The surface this minibinder covers, on a phage protein from an unclassified Nostoc, runs along an exposed β-strand. At one end lies the target's N-terminal loop, and at the other is a patch where nonpolar side chains mingle with charged ones. All structures and binding outcomes described here are computed predictions, not measurements.

The target sequence, possibly one domain of the protein: MKIPNQLEFKGNTIEAHENHKGFEIIVTYYQPDPYDVGSYIYYIRNSSLELVVDSYKDRSYGEESLEKALNYARFTIENHLIEY

The 66-residue starting binder: QEYYPPDFSEDAFRWRFDDGAILVINVYPEAENLEVVLVDENGRIEKRIEVPKTSTPEEALAEILQ

The binder's first strand pairs with the target's, the backbones of Arg14 and Arg16 forming hydrogen bonds to target Asn5, Gln6 and Glu8. Binder Phe13 rests on the patch around target Ile14 and Ile26, while binder Trp15 and Phe17 lie toward target Pro4. Loops and a helix add contacts alongside. Each round makes changes to the working design, the best binder so far.

The first round puts histidine in place of Phe13 and glutamate in place of Lys53, and the variant is predicted to bind far more weakly. Phe13 lies against target Leu7, Phe9, Ile14, His17, Glu24, Ile26 and Arg45, and Lys53, in a loop, meets target Leu49. The variant cannot be placed reliably on the target. A polar ring may suit the patch poorly, but either change could be responsible.

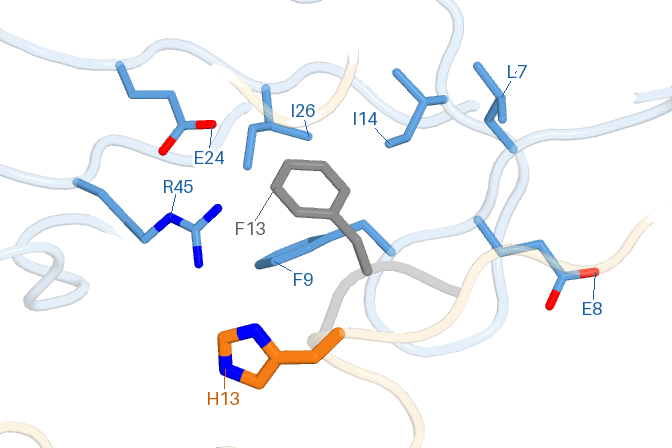
Histidine in place of binder Phe13 near target Phe9, Ile14 and Ile26, with the old side chain gray, the new one orange and target residues blue. Only one of the repeated predictions is pictured each time, with dashes for its possible hydrogen bonds; the description keeps to bonds found in a majority of the models.

With lysine in place of Leu38 and phenylalanine in place of Leu65, the binder is predicted to bind much more weakly. Leu38, in the third strand, rests against target Lys2, which the helix residue Leu65 only grazes. No dependable arrangement emerges for the variant, perhaps because the new lysine repels the target's.

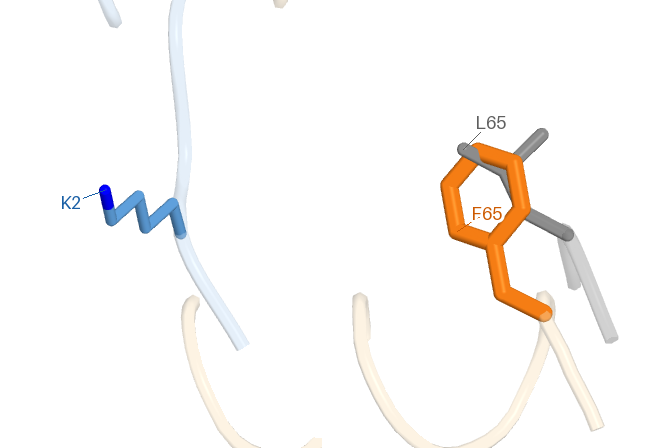
Phenylalanine in place of binder Leu65, beside target Lys2.

Next come tyrosine in place of Arg14 and valine in place of Leu61, a pair predicted to bind far more weakly. Arg14 pairs with target Glu8 through its backbone, and Leu61 reaches from the helix to target Pro4. The new contacts are uncertain. Tyrosine could in principle keep the backbone bond, whereas valine may be too short to cover the proline.

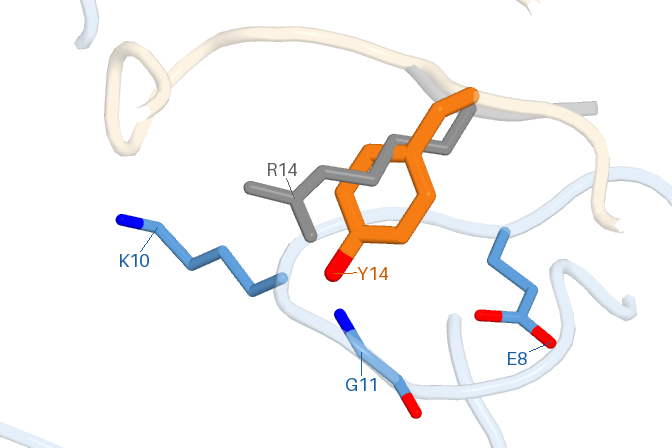
Tyrosine in place of binder Arg14, with target Glu8, Lys10 and Gly11.

A variant with leucine in place of Trp15 and tyrosine in place of Glu46 is predicted to bind much more weakly. The tryptophan spans target Pro4, Gln6 and Leu7, while Glu46, in the fourth strand, hardly meets target Lys2. Loss of the broad indole ring seems the likelier cause, though there is no trustworthy complex to inspect.

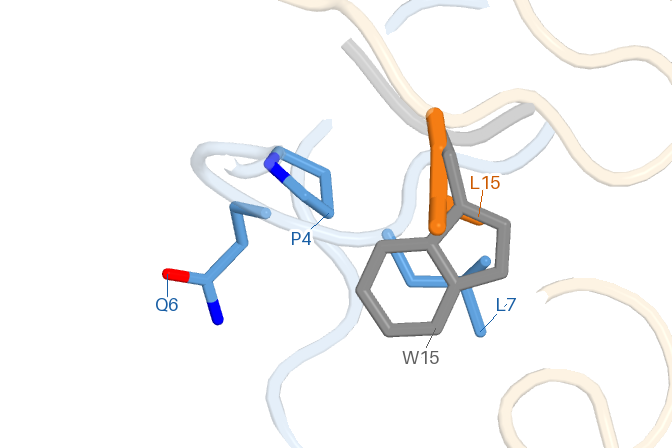
Leucine in place of binder Trp15, with target Pro4, Gln6 and Leu7.

The fifth round brings threonine in place of Asp19 and methionine in place of Leu34, and the result is predicted to bind far more weakly. Methionine, in the third strand, settles against target Leu49, which leucine only brushes. However, the salt bridge from the loop residue Asp19 to target Lys2 disappears, and binder Asp18 and Leu38 lose their packing against target Ile3 and Lys2. These losses probably outweigh the gain.

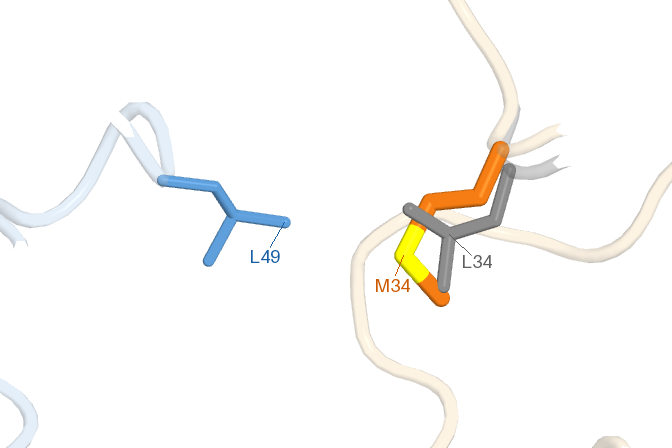
Methionine in place of binder Leu34, beside target Leu49.

Leucine in place of Phe13, with isoleucine in place of Leu34, gives a design predicted to bind more weakly. Of the broad patch under the phenyl ring, leucine reaches only target Phe9 and Arg45. Isoleucine gains contact with target Leu49 as binder Lys53 loses it, so the uncovered patch is the more plausible cost.

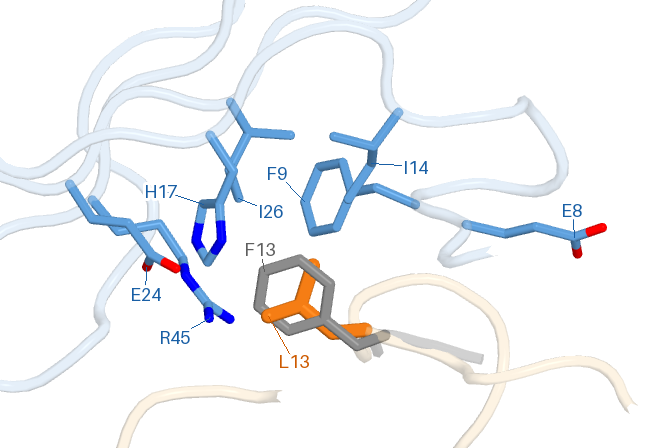
Leucine in place of binder Phe13, with target Phe9, Ile14, Ile26 and Arg45.

Given tyrosine in place of Leu34 and valine in place of Leu61, the binder is predicted to bind much more weakly. Leu34 skims target Leu49 and Leu61 covers target Pro4, but where their replacements sit is unresolved. Valine at position 61 has now accompanied two large losses, which casts suspicion on it without clearing the bulky tyrosine.

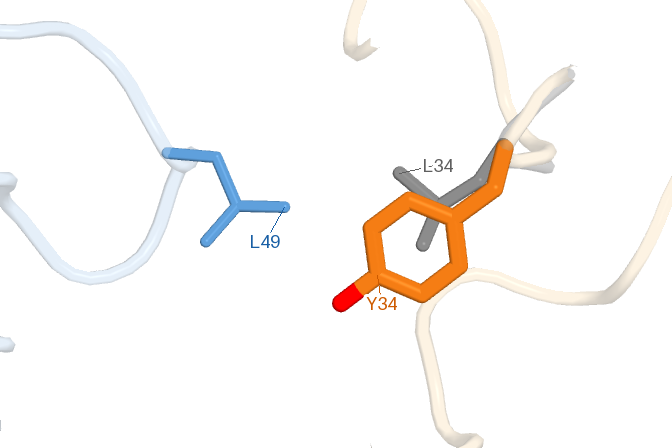
Tyrosine in place of binder Leu34, beside target Leu49.

The eighth round puts methionine in place of both Phe13 and Arg16, and this variant is predicted to bind more tightly. Met13 keeps target Leu7, Ile14, His17 and Ile26 while giving up Phe9, Glu24 and Arg45. Met16 retains the backbone bonds to target Asn5 and Gln6, trading a salt bridge with Glu8 for packing against Gln6 and Glu8. Flexible, unbranched side chains may fit these surfaces more comfortably, though neither change is tested alone. Both enter the working design.

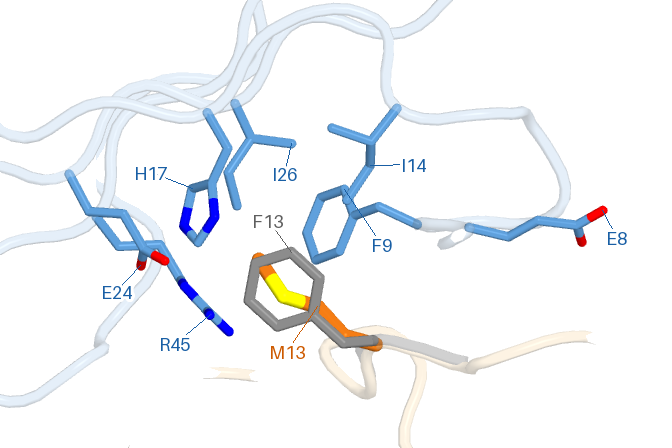
Methionine in place of binder Phe13, with target Ile14, His17 and Ile26.

With alanine in place of Phe8 and phenylalanine in place of Leu65, the design is predicted to bind more tightly. Binder position 8, in a loop, has no lasting contact with the target in either form. Phe65 lies against target Met1 and Lys2, where leucine only grazes the lysine. The larger ring may explain the gain, even though binder Asp18 loses its backbone bond to target Ile3 and binder Leu38 leaves target Lys2. An indirect effect of alanine remains possible, and both changes are carried forward.

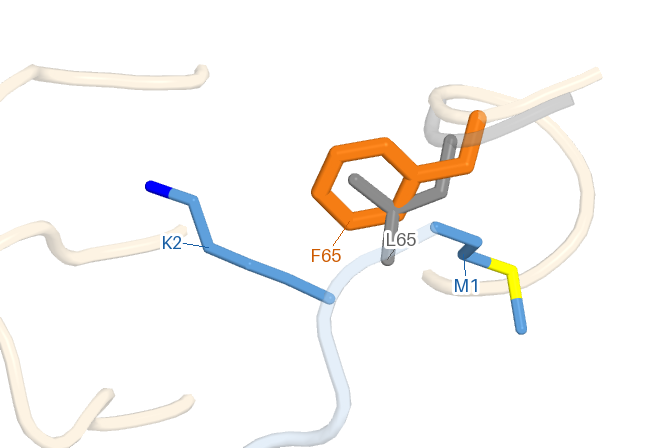
Phenylalanine in place of binder Leu65, with target Met1 and Lys2.

Phenylalanine in place of Met13 and leucine in place of Val27 yield a variant predicted to bind more weakly. The ring adds target Phe9 and Arg45 to methionine's contacts, and binder loop position 27 meets target Leu49 with either side chain. The contacts do not explain the decline, so touching more residues is no guarantee of a better fit.

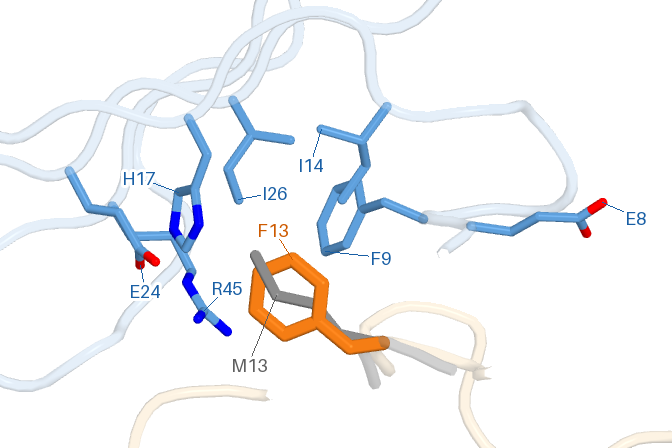
Phenylalanine in place of binder Met13, with target Phe9, Ile14, His17 and Arg45.

The eleventh round, with lysine in place of Ala12 and glutamate in place of Leu61, produces a binder predicted to bind far more weakly. Ala12 sits in a loop just within reach of target Glu8, Phe9 and Lys10, and Leu61 covers target Pro4. The variant has no reliable placement. Burying a carboxylate against proline could be costly, as could adding positive charge near target Lys10.

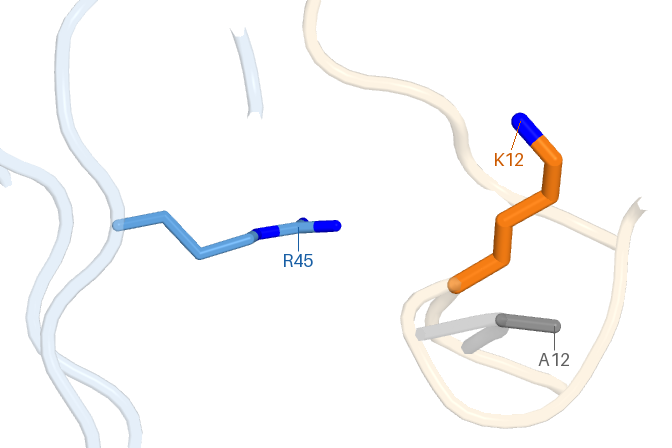
Lysine in place of binder Ala12, with target Arg45.

Carrying lysine in place of Glu10 and asparagine in place of Phe17, the design is predicted to bind much more weakly. The loop residue Glu10 lightly touches target Lys10, while Phe17 lies across target Lys2, Ile3 and Pro4. The new contacts cannot be read with confidence, but charge repulsion and lost nonpolar surface are both reasonable suspects.

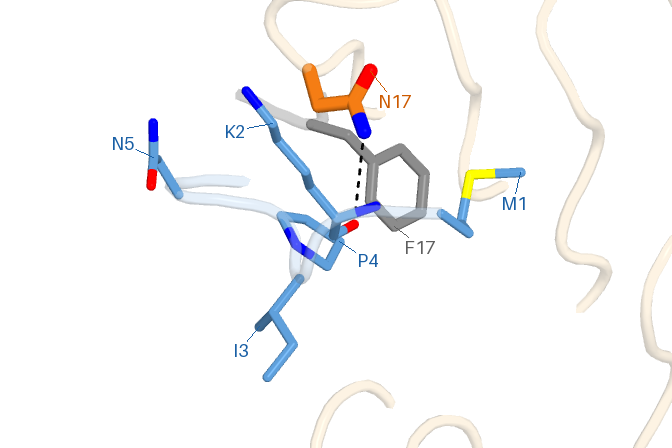
Asparagine in place of binder Phe17, with target Lys2, Ile3 and Pro4.

Glutamate in place of both Asp11 and Trp15 gives a variant predicted to bind far more weakly. In the working design, the loop residue Asp11 makes a backbone hydrogen bond to target Arg45, and Trp15 covers target Pro4, Gln6 and Leu7. No convincing complex results. Lengthening an acid is a modest change, so suspicion falls mainly on exchanging the indole for a charge.

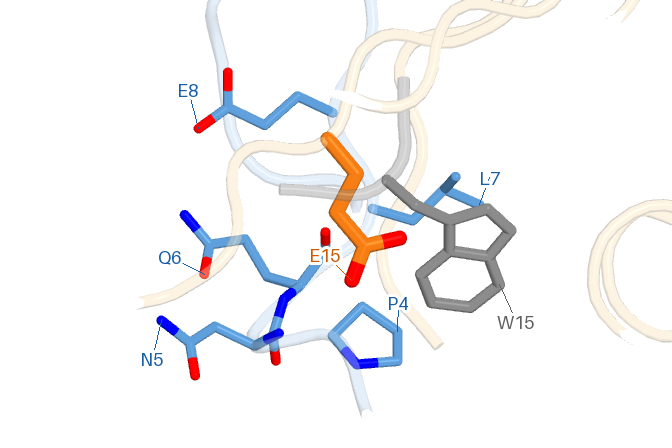
Glutamate in place of binder Trp15, with the variant laid onto the earlier design's pose beside target Pro4, Gln6 and Leu7.

The fourteenth round pairs glutamate in place of Asp11 with glutamine in place of Phe17, and the binder is predicted to bind much more weakly. Its position is too uncertain to tell whether the bond to target Arg45 survives. An amide probably substitutes poorly for a ring against target Ile3 and Pro4, although Glu11, shared with the previous round, may contribute to both losses.

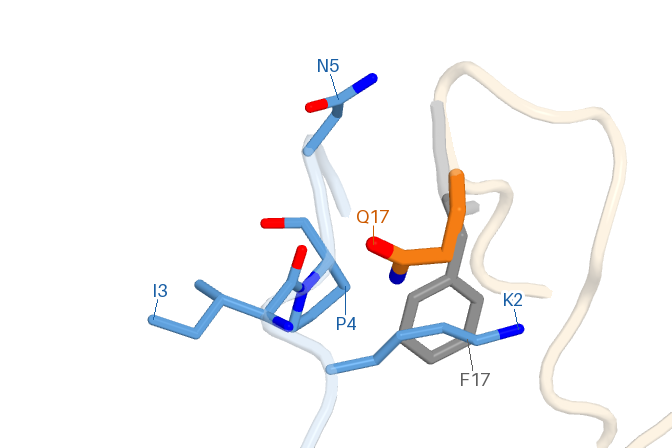
Glutamine in place of binder Phe17, with the variant laid onto the earlier design's pose beside target Lys2, Ile3 and Pro4.

With aspartate in place of Glu10 and serine in place of Ala12, the variant is predicted to bind about as tightly as the working design. Aspartate turns a glancing contact with target Lys10 into packing, a backbone hydrogen bond and a salt bridge, while serine stays as peripheral as alanine. The new polar bonds may only repay the cost of displacing water. Neither change is kept.

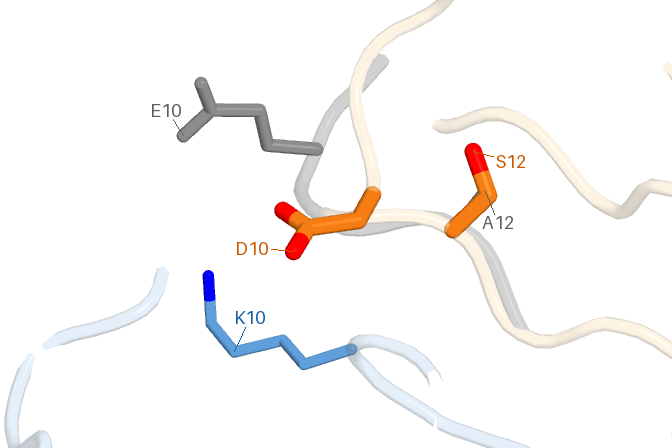
Aspartate in place of binder Glu10 and serine in place of binder Ala12, beside target Lys10.

Arginine in place of Met16 and leucine in place of Phe65 make a design predicted to bind more weakly. Arginine recovers its salt bridge with target Glu8, and the links from binder Asp18 to target Ile3 and binder Leu38 to target Lys2 return. Leucine, however, loses target Met1 and scarcely reaches Lys2. The result supports keeping Met16 and Phe65 together, without showing which matters more.

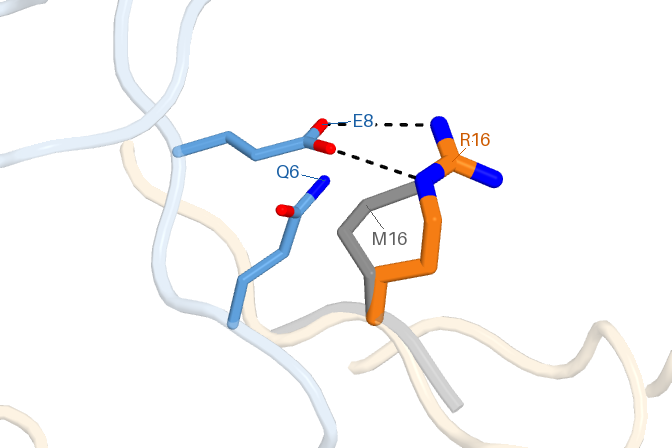
Arginine in place of binder Met16, with target Gln6 and Glu8.

The seventeenth round tries lysine in place of Glu10 and tyrosine in place of Phe17, a combination predicted to bind far more weakly. How it would sit on the target is unclear. Tyrosine keeps the ring that meets target Lys2, Ile3 and Pro4, so its hydroxyl may be unwelcome, or the charge reversal near target Lys10 may be harmful both here and in the twelfth round.

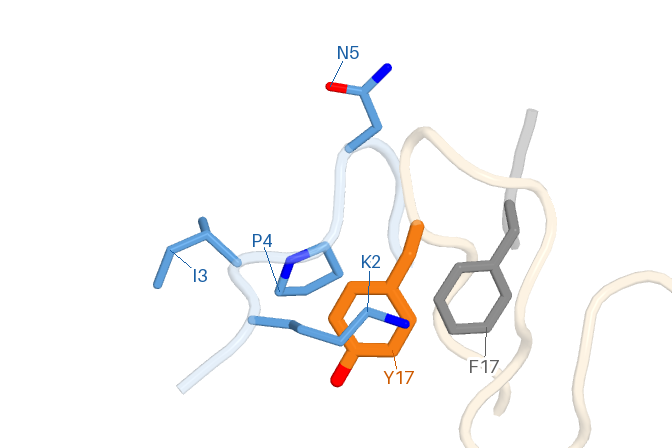
Tyrosine in place of binder Phe17, with target Lys2, Ile3, Pro4 and Asn5.

With leucine in place of Met13 and glutamate in place of Val27, the binder is predicted to bind much more weakly. Leucine touches only target Phe9, leaving Leu7, Ile14, His17 and Ile26, much as in the sixth round. Glutamate still meets target Leu49, but sets a charge against a nonpolar side chain, which may deepen the loss.

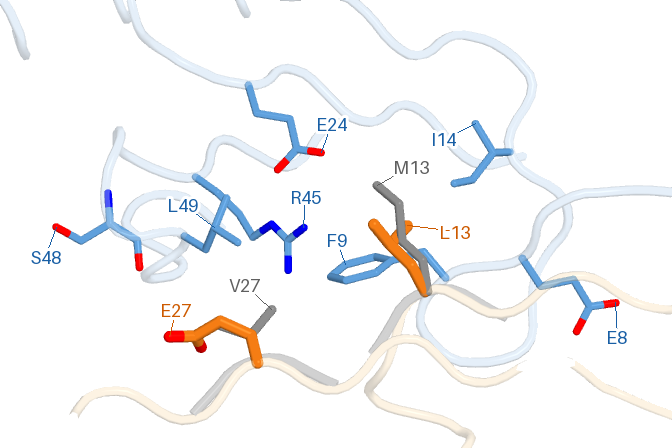
Leucine in place of binder Met13 and glutamate in place of binder Val27, with target Phe9, Ile14 and Leu49.

The best design overall comes from the ninth round, with alanine in place of Phe8, methionine in place of Phe13 and Arg16, and phenylalanine in place of Leu65. It is predicted to bind far more tightly than the starting binder, and its interface is modelled with confidence.

Its sequence: QEYYPPDASEDAMRWMFDDGAILVINVYPEAENLEVVLVDENGRIEKRIEVPKTSTPEEALAEIFQ

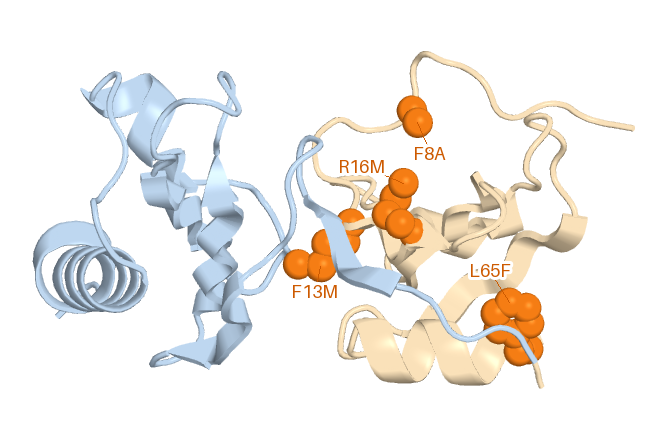
The whole final complex, with the target pale blue, the binder pale orange and the side chains that differ from the start as orange spheres.

Because every round combines changes, the preferences of single positions remain inferences. The predictions favor a binder strand whose backbone, at positions 14 and 16, pairs with target Asn5, Gln6 and Glu8, and whose side chains are largely nonpolar. They favor methionine at position 13 for target Leu7, Ile14, His17 and Ile26, methionine at 16 across target Gln6 and Glu8, and tryptophan at 15 and phenylalanine at 17 around target Pro4. From the helix, the favored design sets Pro57 against target Leu7 and His17, Leu61 against target Pro4, and Phe65 against target Met1 and Lys2. Its loops supply Asp19 for target Lys2 and Val27 for target Leu49.

The predictions disfavor designs with leucine or histidine at binder position 13, smaller or more polar side chains at 15, 17 or 61, an acid against target Leu49, or added positive charge near target Lys2 and Lys10. Extra polar bonds to target Lys10 bring no clear gain. What they favor most is well-fitted nonpolar cover along the paired strand and over the target's N-terminus.